The target was an Hsp20/alpha crystallin family protein from Bryobacterales.

Target sequence: MQEKPKQLLVLFAAAPARQEVHWRPPVDVYRTPDGWLLKFELAGVRLEDISIHRQGGRVTVSGVRRDWVLEEGYHHHLMEIAYSRFERTVELPWDPGDVNIGVEYRDGILLIRLSEMRIRG

Starting nanobody, numbered sequentially along the chain: QVQLVESGGGLVQPGGSLRLSCAASGFSISGYSIGWYRQAPGKQRELVARFFPDIGALYADSVKGRFTISGDNAKNTVYLQMNSLKPEDTAVYYCNARRLPVGGNTRAPSYWGQGTQVTVSS

Backbone model:
Amino acid sequence: MQEKPKQLLVLFAAAPARQEVHWRPPVDVYRTPDGWLLKFELAGVRLEDISIHRQGGRVTVSGVRRDWVLEEGYHHHLMEIAYSRFERTVELPWDPGDVNIGVEYRDGILLIRLSEMRIRG
Amino acid sequence: QVQLVESGGGLVQPGGSLRLSCAASGFSISGYSIGWYRQAPGKQRELVARFFPDIGALYADSVKGRFTISGDNAKNTVYLQMNSLKPEDTAVYYCNARRLPVGGNTRAPSYWGQGTQVTVSS
Repeated sequence: MQEKPKQLLVLFAAAPARQEVHWRPPVDVYRTPDGWLLKFELAGVRLEDISIHRQGGRVTVSGVRRDWVLEEGYHHHLMEIAYSRFERTVELPWDPGDVNIGVEYRDGILLIRLSEMRIRG
Repeated sequence: QVQLVESGGGLVQPGGSLRLSCAASGFSISGYSIGWYRQAPGKQRELVARFFPDIGALYADSVKGRFTISGDNAKNTVYLQMNSLKPEDTAVYYCNARRLPVGGNTRAPSYWGQGTQVTVSS
């Protein structure tokens, strides 16, 4: 009877883990003459991996940053760049209500511009 | 039954315009981000634009300024207005619905349409 080697022990066979946030993008928030500008640093995040959700004055940016360089067999000597799940929520001092919103992603920077609706006379 | 149906594709001359529609049934688009993807023969599928309710849309660099995505919650439909079309825009266009992330559940199922052909040729 051939005895198979012990399978890789399931050392962490706990209940399915909740989705964890592995890093939080840096953000700058500007008060502009007609509203707000949110600037998130998301270097290396692909456009398709970005999610944005607004609830009143709260804006959440989330997604995943994939490490396209990493290959099997690499030894990790110094690892400072965070990857995988990210999430950052910005809560504005008040809910701006109905605003015009512009969104742009360029060179790893996500911009979300909220502009007040102009009153027409 | 959950379904996404694209329409509006066709043949158009360079510089022309088309409007694609993505009609959803079996779920409300207000809880989802809706993306348009395209795939040309021999190429990988690529994101063209993604619409986030109550926010706006992100666009691939190749289509910025020419394409506009919009949604109509009452009709449960998302549109892609394509202007200034170029031969390199020729592809099958697919729409994709992905649930908006709420707290820790960001891996909710996504749904795909069957695609609509867009051909831009002189």

All structures and binding effects described here were computed rather than measured.

## Mutant 1

The replacements were Phe52 to Lys and Ala57 to Met, in the binder's CDR2. Phe52 had packed against target Ser51 and Ile52, and Ala57 had grazed target Val103. The mutant was predicted to bind far more weakly than its parent, the starting nanobody. No reliable complex emerged, perhaps because a flexible, charged lysine was a poor substitute for a flat, nonpolar ring.

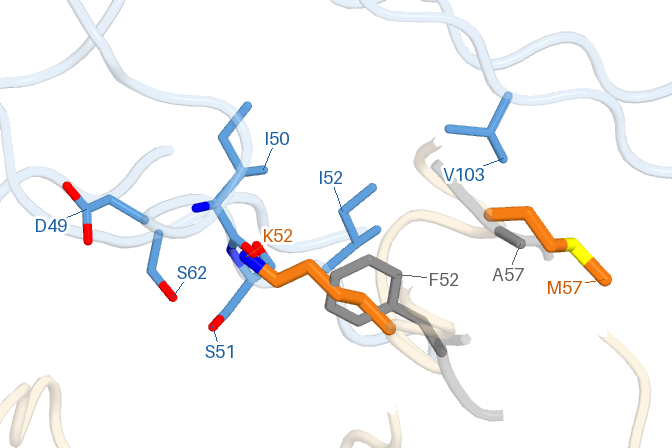
Phe52 to Lys and Ala57 to Met overlaid on the parent's pose, with old side chains gray, new ones orange, and target residues, including Ser51, Ile52 and Val103, blue. These views use one predicted model apiece and draw its polar contacts as dashes; the description keeps to bonds found in a majority of the models.

## Mutant 2

Ile55 to Leu in CDR2 accompanied Pro101 to Leu in CDR3. Ile55 had rested on target Ile52 and Arg54, while Pro101 had brushed target Ser51, His53 and Ser62. Predicted affinity was much lower. The binder could not be placed confidently; altered branching or the loss of proline's rigidity may have contributed.

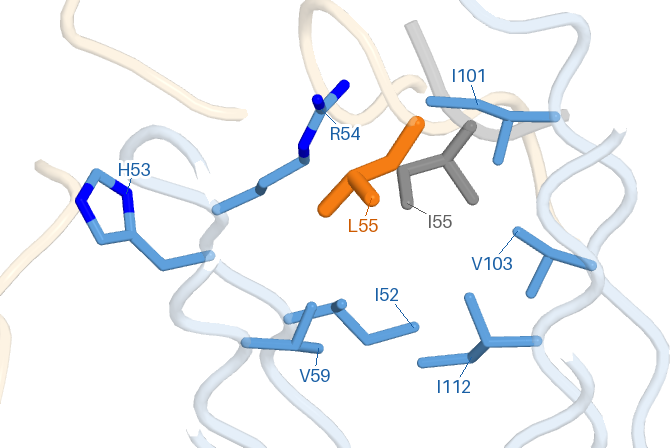
Ile55 to Leu near target Ile52, His53 and Arg54.

## Mutant 3

This mutant combined Phe52 to Ile with Leu100 to Val and Arg107 to Gly in CDR3. Phe52 had covered target Ser51 and Ile52, Leu100 had met target His53, and Arg107 had no consistent partner. It came out far behind in the prediction. Its pose was uncertain, possibly because the smaller, beta-branched residues covered the target strand poorly.

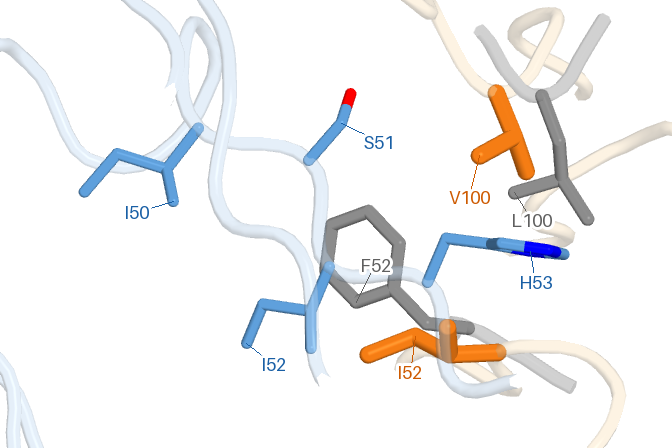
Phe52 to Ile and Leu100 to Val along target Ile50 through His53.

## Mutant 4

CDR2 received Gly56 to Ser, Ala57 to Ser and Leu58 to Val. The first two positions had skimmed target Val103, whereas Leu58 had nestled among target Leu47, Ile50, Val103, Glu104, Tyr105 and Leu110. By the model, binding was much less likely. No dependable pose was found, and valine may have been too short for that largely hydrophobic patch.

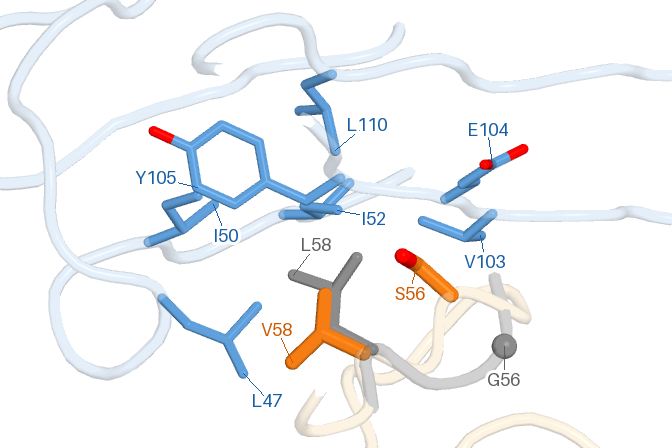
Leu58 to Val and Gly56 to Ser, overlaid near target Leu47, Ile50 and Val103.

## Mutant 5

Phe52 to Tyr, Gly56 to Glu and Ala57 to Asn altered the ring lying on target Ser51 and Ile52 and both small residues bordering target Val103. The mutant was expected to be a much weaker binder. It lacked a convincing pose, plausibly because polar groups were costly to bury there.

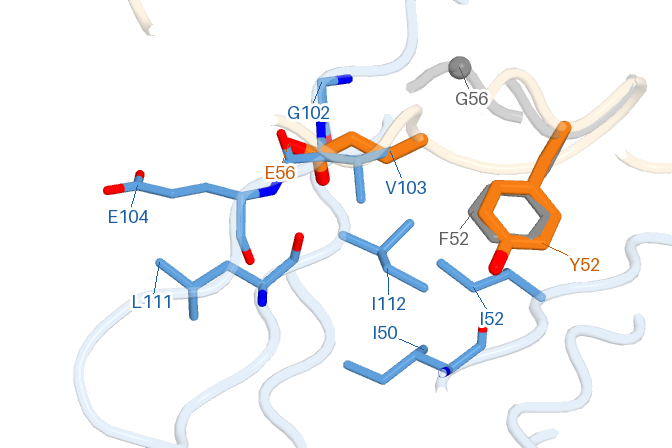
Phe52 to Tyr and Gly56 to Glu, overlaid near target Ile52, Val103 and Glu104.

## Mutant 6

Phe52 to Trp was paired with Ile55 to Leu. Both original residues had contacted target Ile52, with Phe52 also on target Ser51 and Ile55 on target Arg54. The prediction put this pair far behind. Placement was unreliable; the larger ring, the reshaped neighbour or both may have fitted badly.

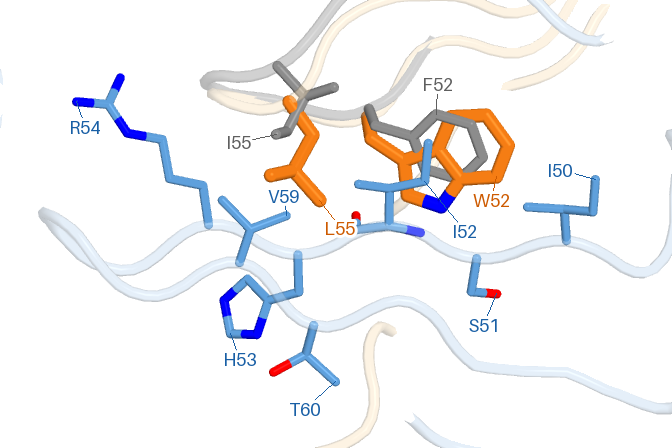
Phe52 to Trp and Ile55 to Leu, overlaid along target Ser51 through Arg54.

## Mutant 7

Ile55 to Ala came with Leu100 to Asn and Asn105 to Asp in CDR3. Ile55 had leaned on target Ile52 and Arg54, Leu100 had leaned on target His53, and Asn105 had made no lasting contact. Predicted affinity was much higher, and this mutant became the parent.

Ala55 packed against target Ile52 and His53, which Asn100 touched lightly. Binder Leu58 lost its packing with target Glu104 and Leu110, and binder Lys64 its hydrogen bond to the backbone of target Tyr105. A smaller residue at 55 may have let the loops settle closer to the strand, though no replacement was tested alone.

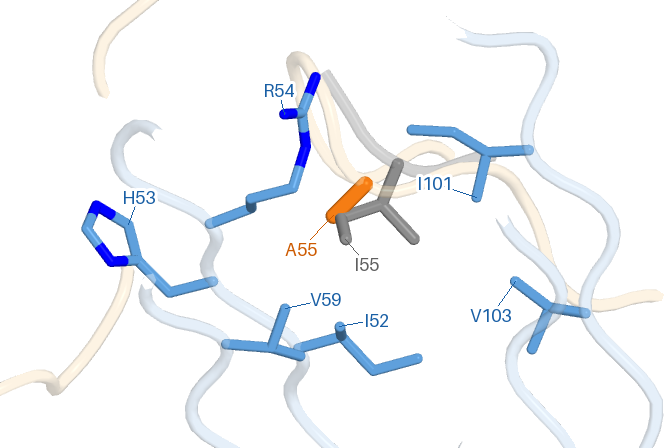
Ile55 to Ala beside target Ile52, His53 and Arg54.

## Mutant 8

The CDR2 replacements were Asp54 to Trp and Gly56 to Asn. The Asp54 backbone had hydrogen-bonded to target Arg54, and Gly56 had grazed target Ile101 and Val103. The mutant was predicted to bind far more weakly than the new parent. No clear pose formed, suggesting limited room or a need for glycine's backbone freedom.

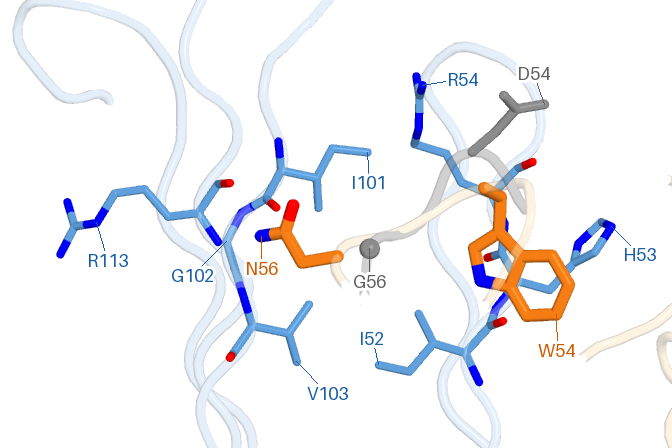
Asp54 to Trp and Gly56 to Asn, overlaid near target Arg54, Ile101 and Val103.

## Mutant 9

Asp54 to Leu and Tyr59 to Glu in CDR2 joined Asn100 to Tyr. Asp54 had bonded through its backbone to target Arg54; Tyr59 had brushed target Leu47, and Asn100 target Ile52 and His53. Binding was much less likely, by the model.

Leu54 and Glu59 kept the old contacts, and Tyr100 packed against target Ile52 and His53, hydrogen-bonding to the former's backbone. However, binder Arg98 lost its hydrogen bonds to target Ile50 and Ser51, which may have outweighed that gain.

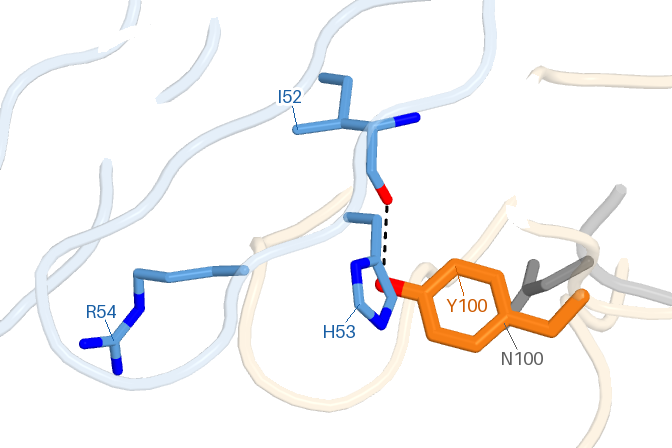
Asn100 to Tyr beside target Ile52 and His53, with the parent overlaid on the new pose.

## Mutant 10

CDR3 received Arg98 to Pro and Gly103 to Phe. Arg98 had hydrogen-bonded to target Ser51 and the backbone of target Glu48 and Ile50, while Gly103 had skimmed target Glu87. A much weaker binder was expected. The pose shifted, Phe103 just reached target Gln19, and Pro98 held no stable contact, probably because proline cannot donate hydrogen bonds.

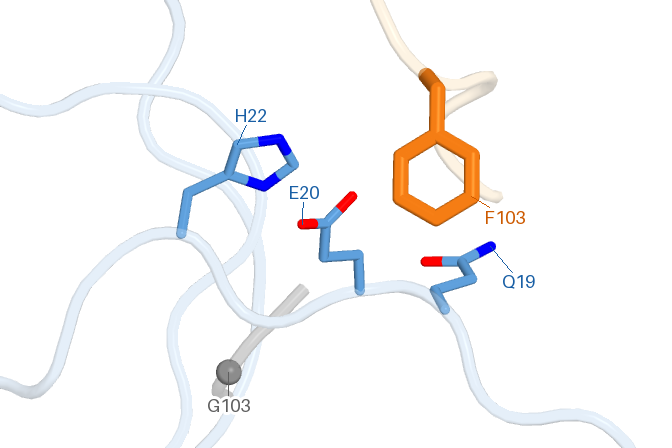
Gly103 to Phe near target Gln19, with the parent overlaid on the new pose.

## Mutant 11

Ala57 to Ile and Leu58 to Tyr accompanied Thr106 to Tyr in CDR3. Ala57 had bordered target Val103, Leu58 had sat against target Leu47, Ile50 and Val103, and Thr106 against target Arg85. Predicted affinity was far lower. Without a trustworthy pose, crowding by the larger side chains remained only a possibility.

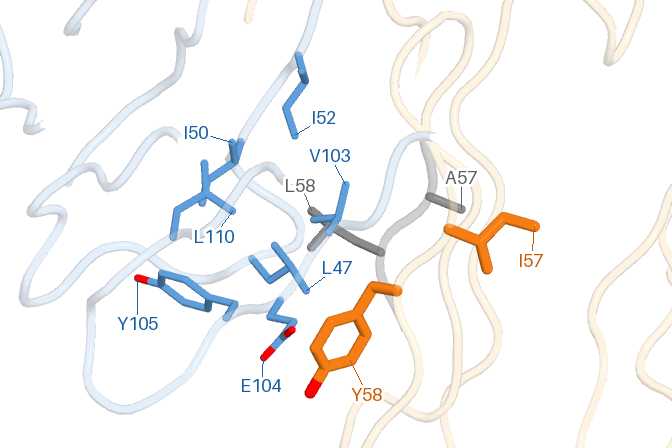
Leu58 to Tyr and Ala57 to Ile near target Leu47, Ile50 and Val103.

## Mutant 12

This mutant carried Tyr59 to Leu and, in CDR3, Arg98 to Lys and Val102 to Ile. Tyr59 had grazed target Leu47, Arg98 had bonded to target Glu48, Ile50 and Ser51, and Val102 had rested on target His53. It came out about level in the prediction, and the parent was kept. Leu59 still grazed target Leu47, and Lys98 only brushed target Glu48. Ile102 packed against target His53 and Thr60, perhaps offsetting the lost bonds.

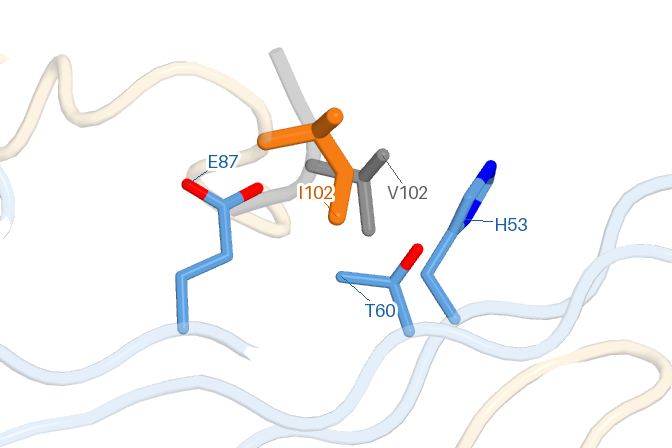
Val102 to Ile near target His53, Thr60 and Glu87.

## Mutant 13

Asp54 to Tyr, Ala57 to Gly and Pro101 to Phe changed residues that had, respectively, bonded to target Arg54, skimmed target Val103 and packed against target Ser51. The mutant was predicted to bind more weakly. The first two contacts survived, but Phe101 merely brushed target His53, so losing proline's packing or stiffness was a plausible cause.

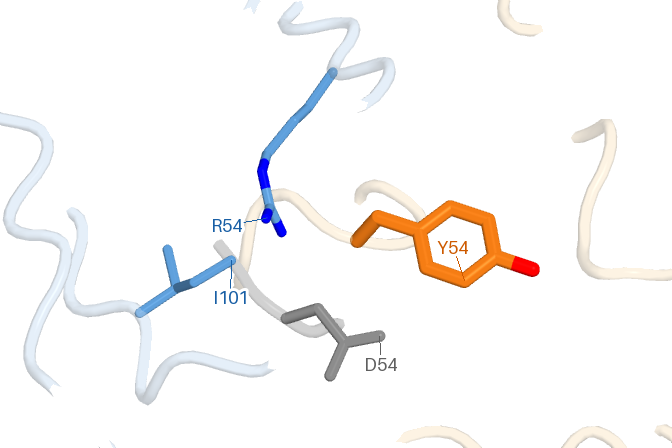
Asp54 to Tyr beside target Arg54 and Ile101.

## Mutant 14

CDR2 took Asp54 to Glu, Gly56 to Asn and Ala57 to Leu. The Asp54 backbone had bonded to target Arg54, Gly56 had lightly touched target Ile101 and Val103, and Ala57 the latter. The model made binding far less likely. The pose was unresolved, again hinting that this stretch had little room for larger residues.

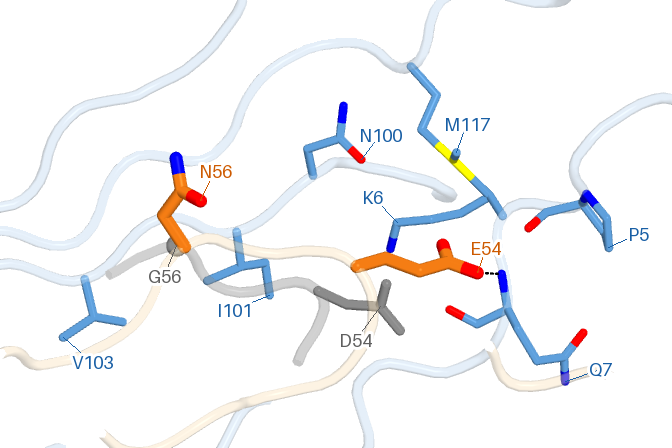
Asp54 to Glu and Gly56 to Asn, with target Lys6, Ile101 and Val103.

## Mutant 15

Gly56 to Tyr, Arg98 to Thr and Thr106 to Glu spanned both loops. Gly56 had bordered target Ile101 and Val103, Arg98 had bonded to target Glu48, Ile50 and Ser51, and Thr106 had met target Arg85. The mutant fell far behind in the prediction. It had no credible pose; threonine was probably too short to replace arginine, and tyrosine may have crowded CDR2.

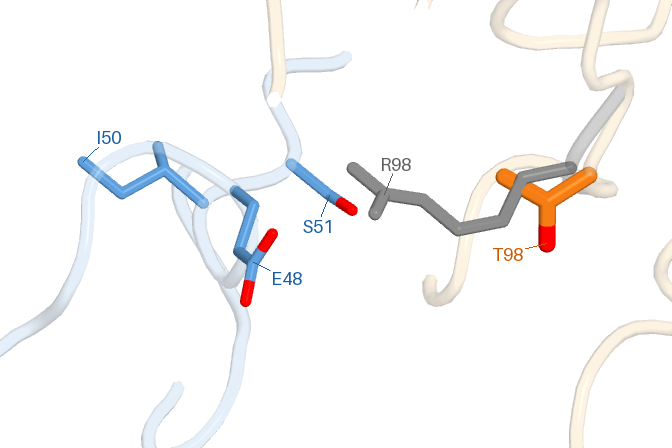
Arg98 to Thr, overlaid near target Glu48, Ile50 and Ser51.

## Mutant 16

Tyr59 to Phe was paired with Arg107 to Asn. Tyr59 had just reached target Leu47, and Arg107 had no regular partner. The mutant was predicted to bind more tightly and became the parent. A hydroxyl and a positive charge were gone, but contacts at both positions were unchanged and did not explain the gain.

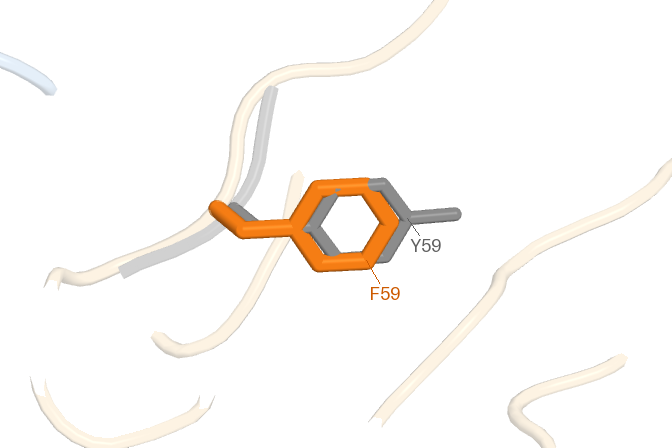
Tyr59 to Phe, with no target residue close enough to draw.

## Mutant 17

The replacements were Leu58 to Met and Thr106 to Asn. Leu58 had packed against target Leu47, Ile50 and Val103, while Thr106 had only grazed target Arg85 in this parent. Predicted affinity was much lower. Met58 kept the same partners, and Asn106 packed against target Gln19 and Arg85, hydrogen-bonding to the former. These contacts did not account for the loss, though ordering a flexible methionine may have carried a cost.

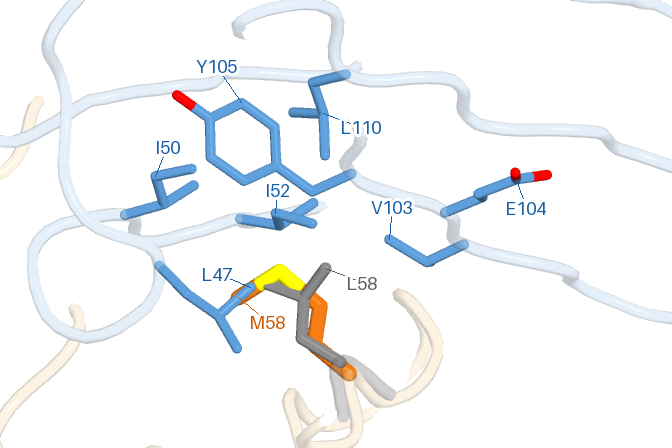
Leu58 to Met among target Leu47, Ile50 and Val103.

## Mutant 18

CDR3 received Val102 to Pro, Gly103 to Ser and Gly104 to Ala. In this parent, Gly103 had brushed target Glu87, and the other two had no persistent contact. The mutant was expected to be a stronger binder and was kept. Pro102 packed against target Ser51, Ser103 had no stable partner, and Ala104 skimmed target Arg18 and Gln19. Adding proline and removing glycines may have stiffened the loop in a suitable shape.

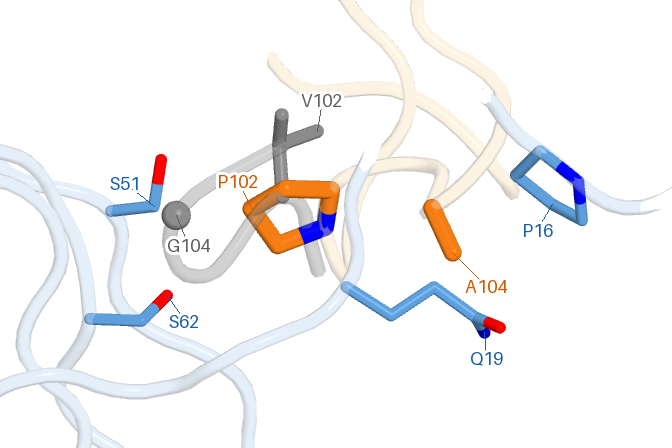
Val102 to Pro and Gly104 to Ala near target Ser51 and Gln19, with the parent overlaid on the new pose.

## What the predictions favored

Mutant 18 was the best design overall: QVQLVESGGGLVQPGGSLRLSCAASGFSISGYSIGWYRQAPGKQRELVARFFPDAGALFADSVKGRFTISGDNAKNTVYLQMNSLKPEDTAVYYCNARRNPPSADTNAPSYWGQGTQVTVSS

It carried Ile55 to Ala, Tyr59 to Phe, Leu100 to Asn, Val102 to Pro, Gly103 to Ser, Gly104 to Ala, Asn105 to Asp and Arg107 to Asn. Its interface was confidently modelled, and its predicted affinity was far higher than the starting nanobody's.

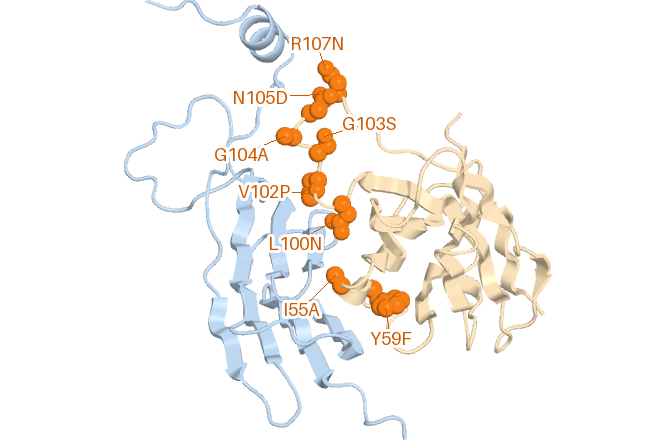
The final complex, with the target pale blue, the binder pale orange and side chains differing from the start as orange spheres.

The predictions favored a binder fitted closely along the target strand from Ile50 to Arg54. Binder Phe52, a small Ala55, Pro101 and Pro102 supplied the packing. Hydrogen bonds ran from binder Arg98 to target Glu48, Ile50 and Ser51, from Asn100 to the backbone of target Ile52, and from the Asp54 backbone to target Arg54. Alongside, Leu58 covered the hydrophobic patch of target Leu47, Ile50 and Val103. In the binder's framework, Leu47 rested on target Leu47 and Glu48, and Lys64 again bonded to the backbone of target Tyr105.

Because replacements always came in groups, preferences at single positions remained inferences. The predictions favored keeping the binder's Phe52, Gly56 and Leu58, with alanine at 55 and 57, a long, positive side chain at 98 and a less flexible CDR3 tip. They argued against adding bulk across positions 54 to 58, and against assuming that extra contacts alone would improve a design.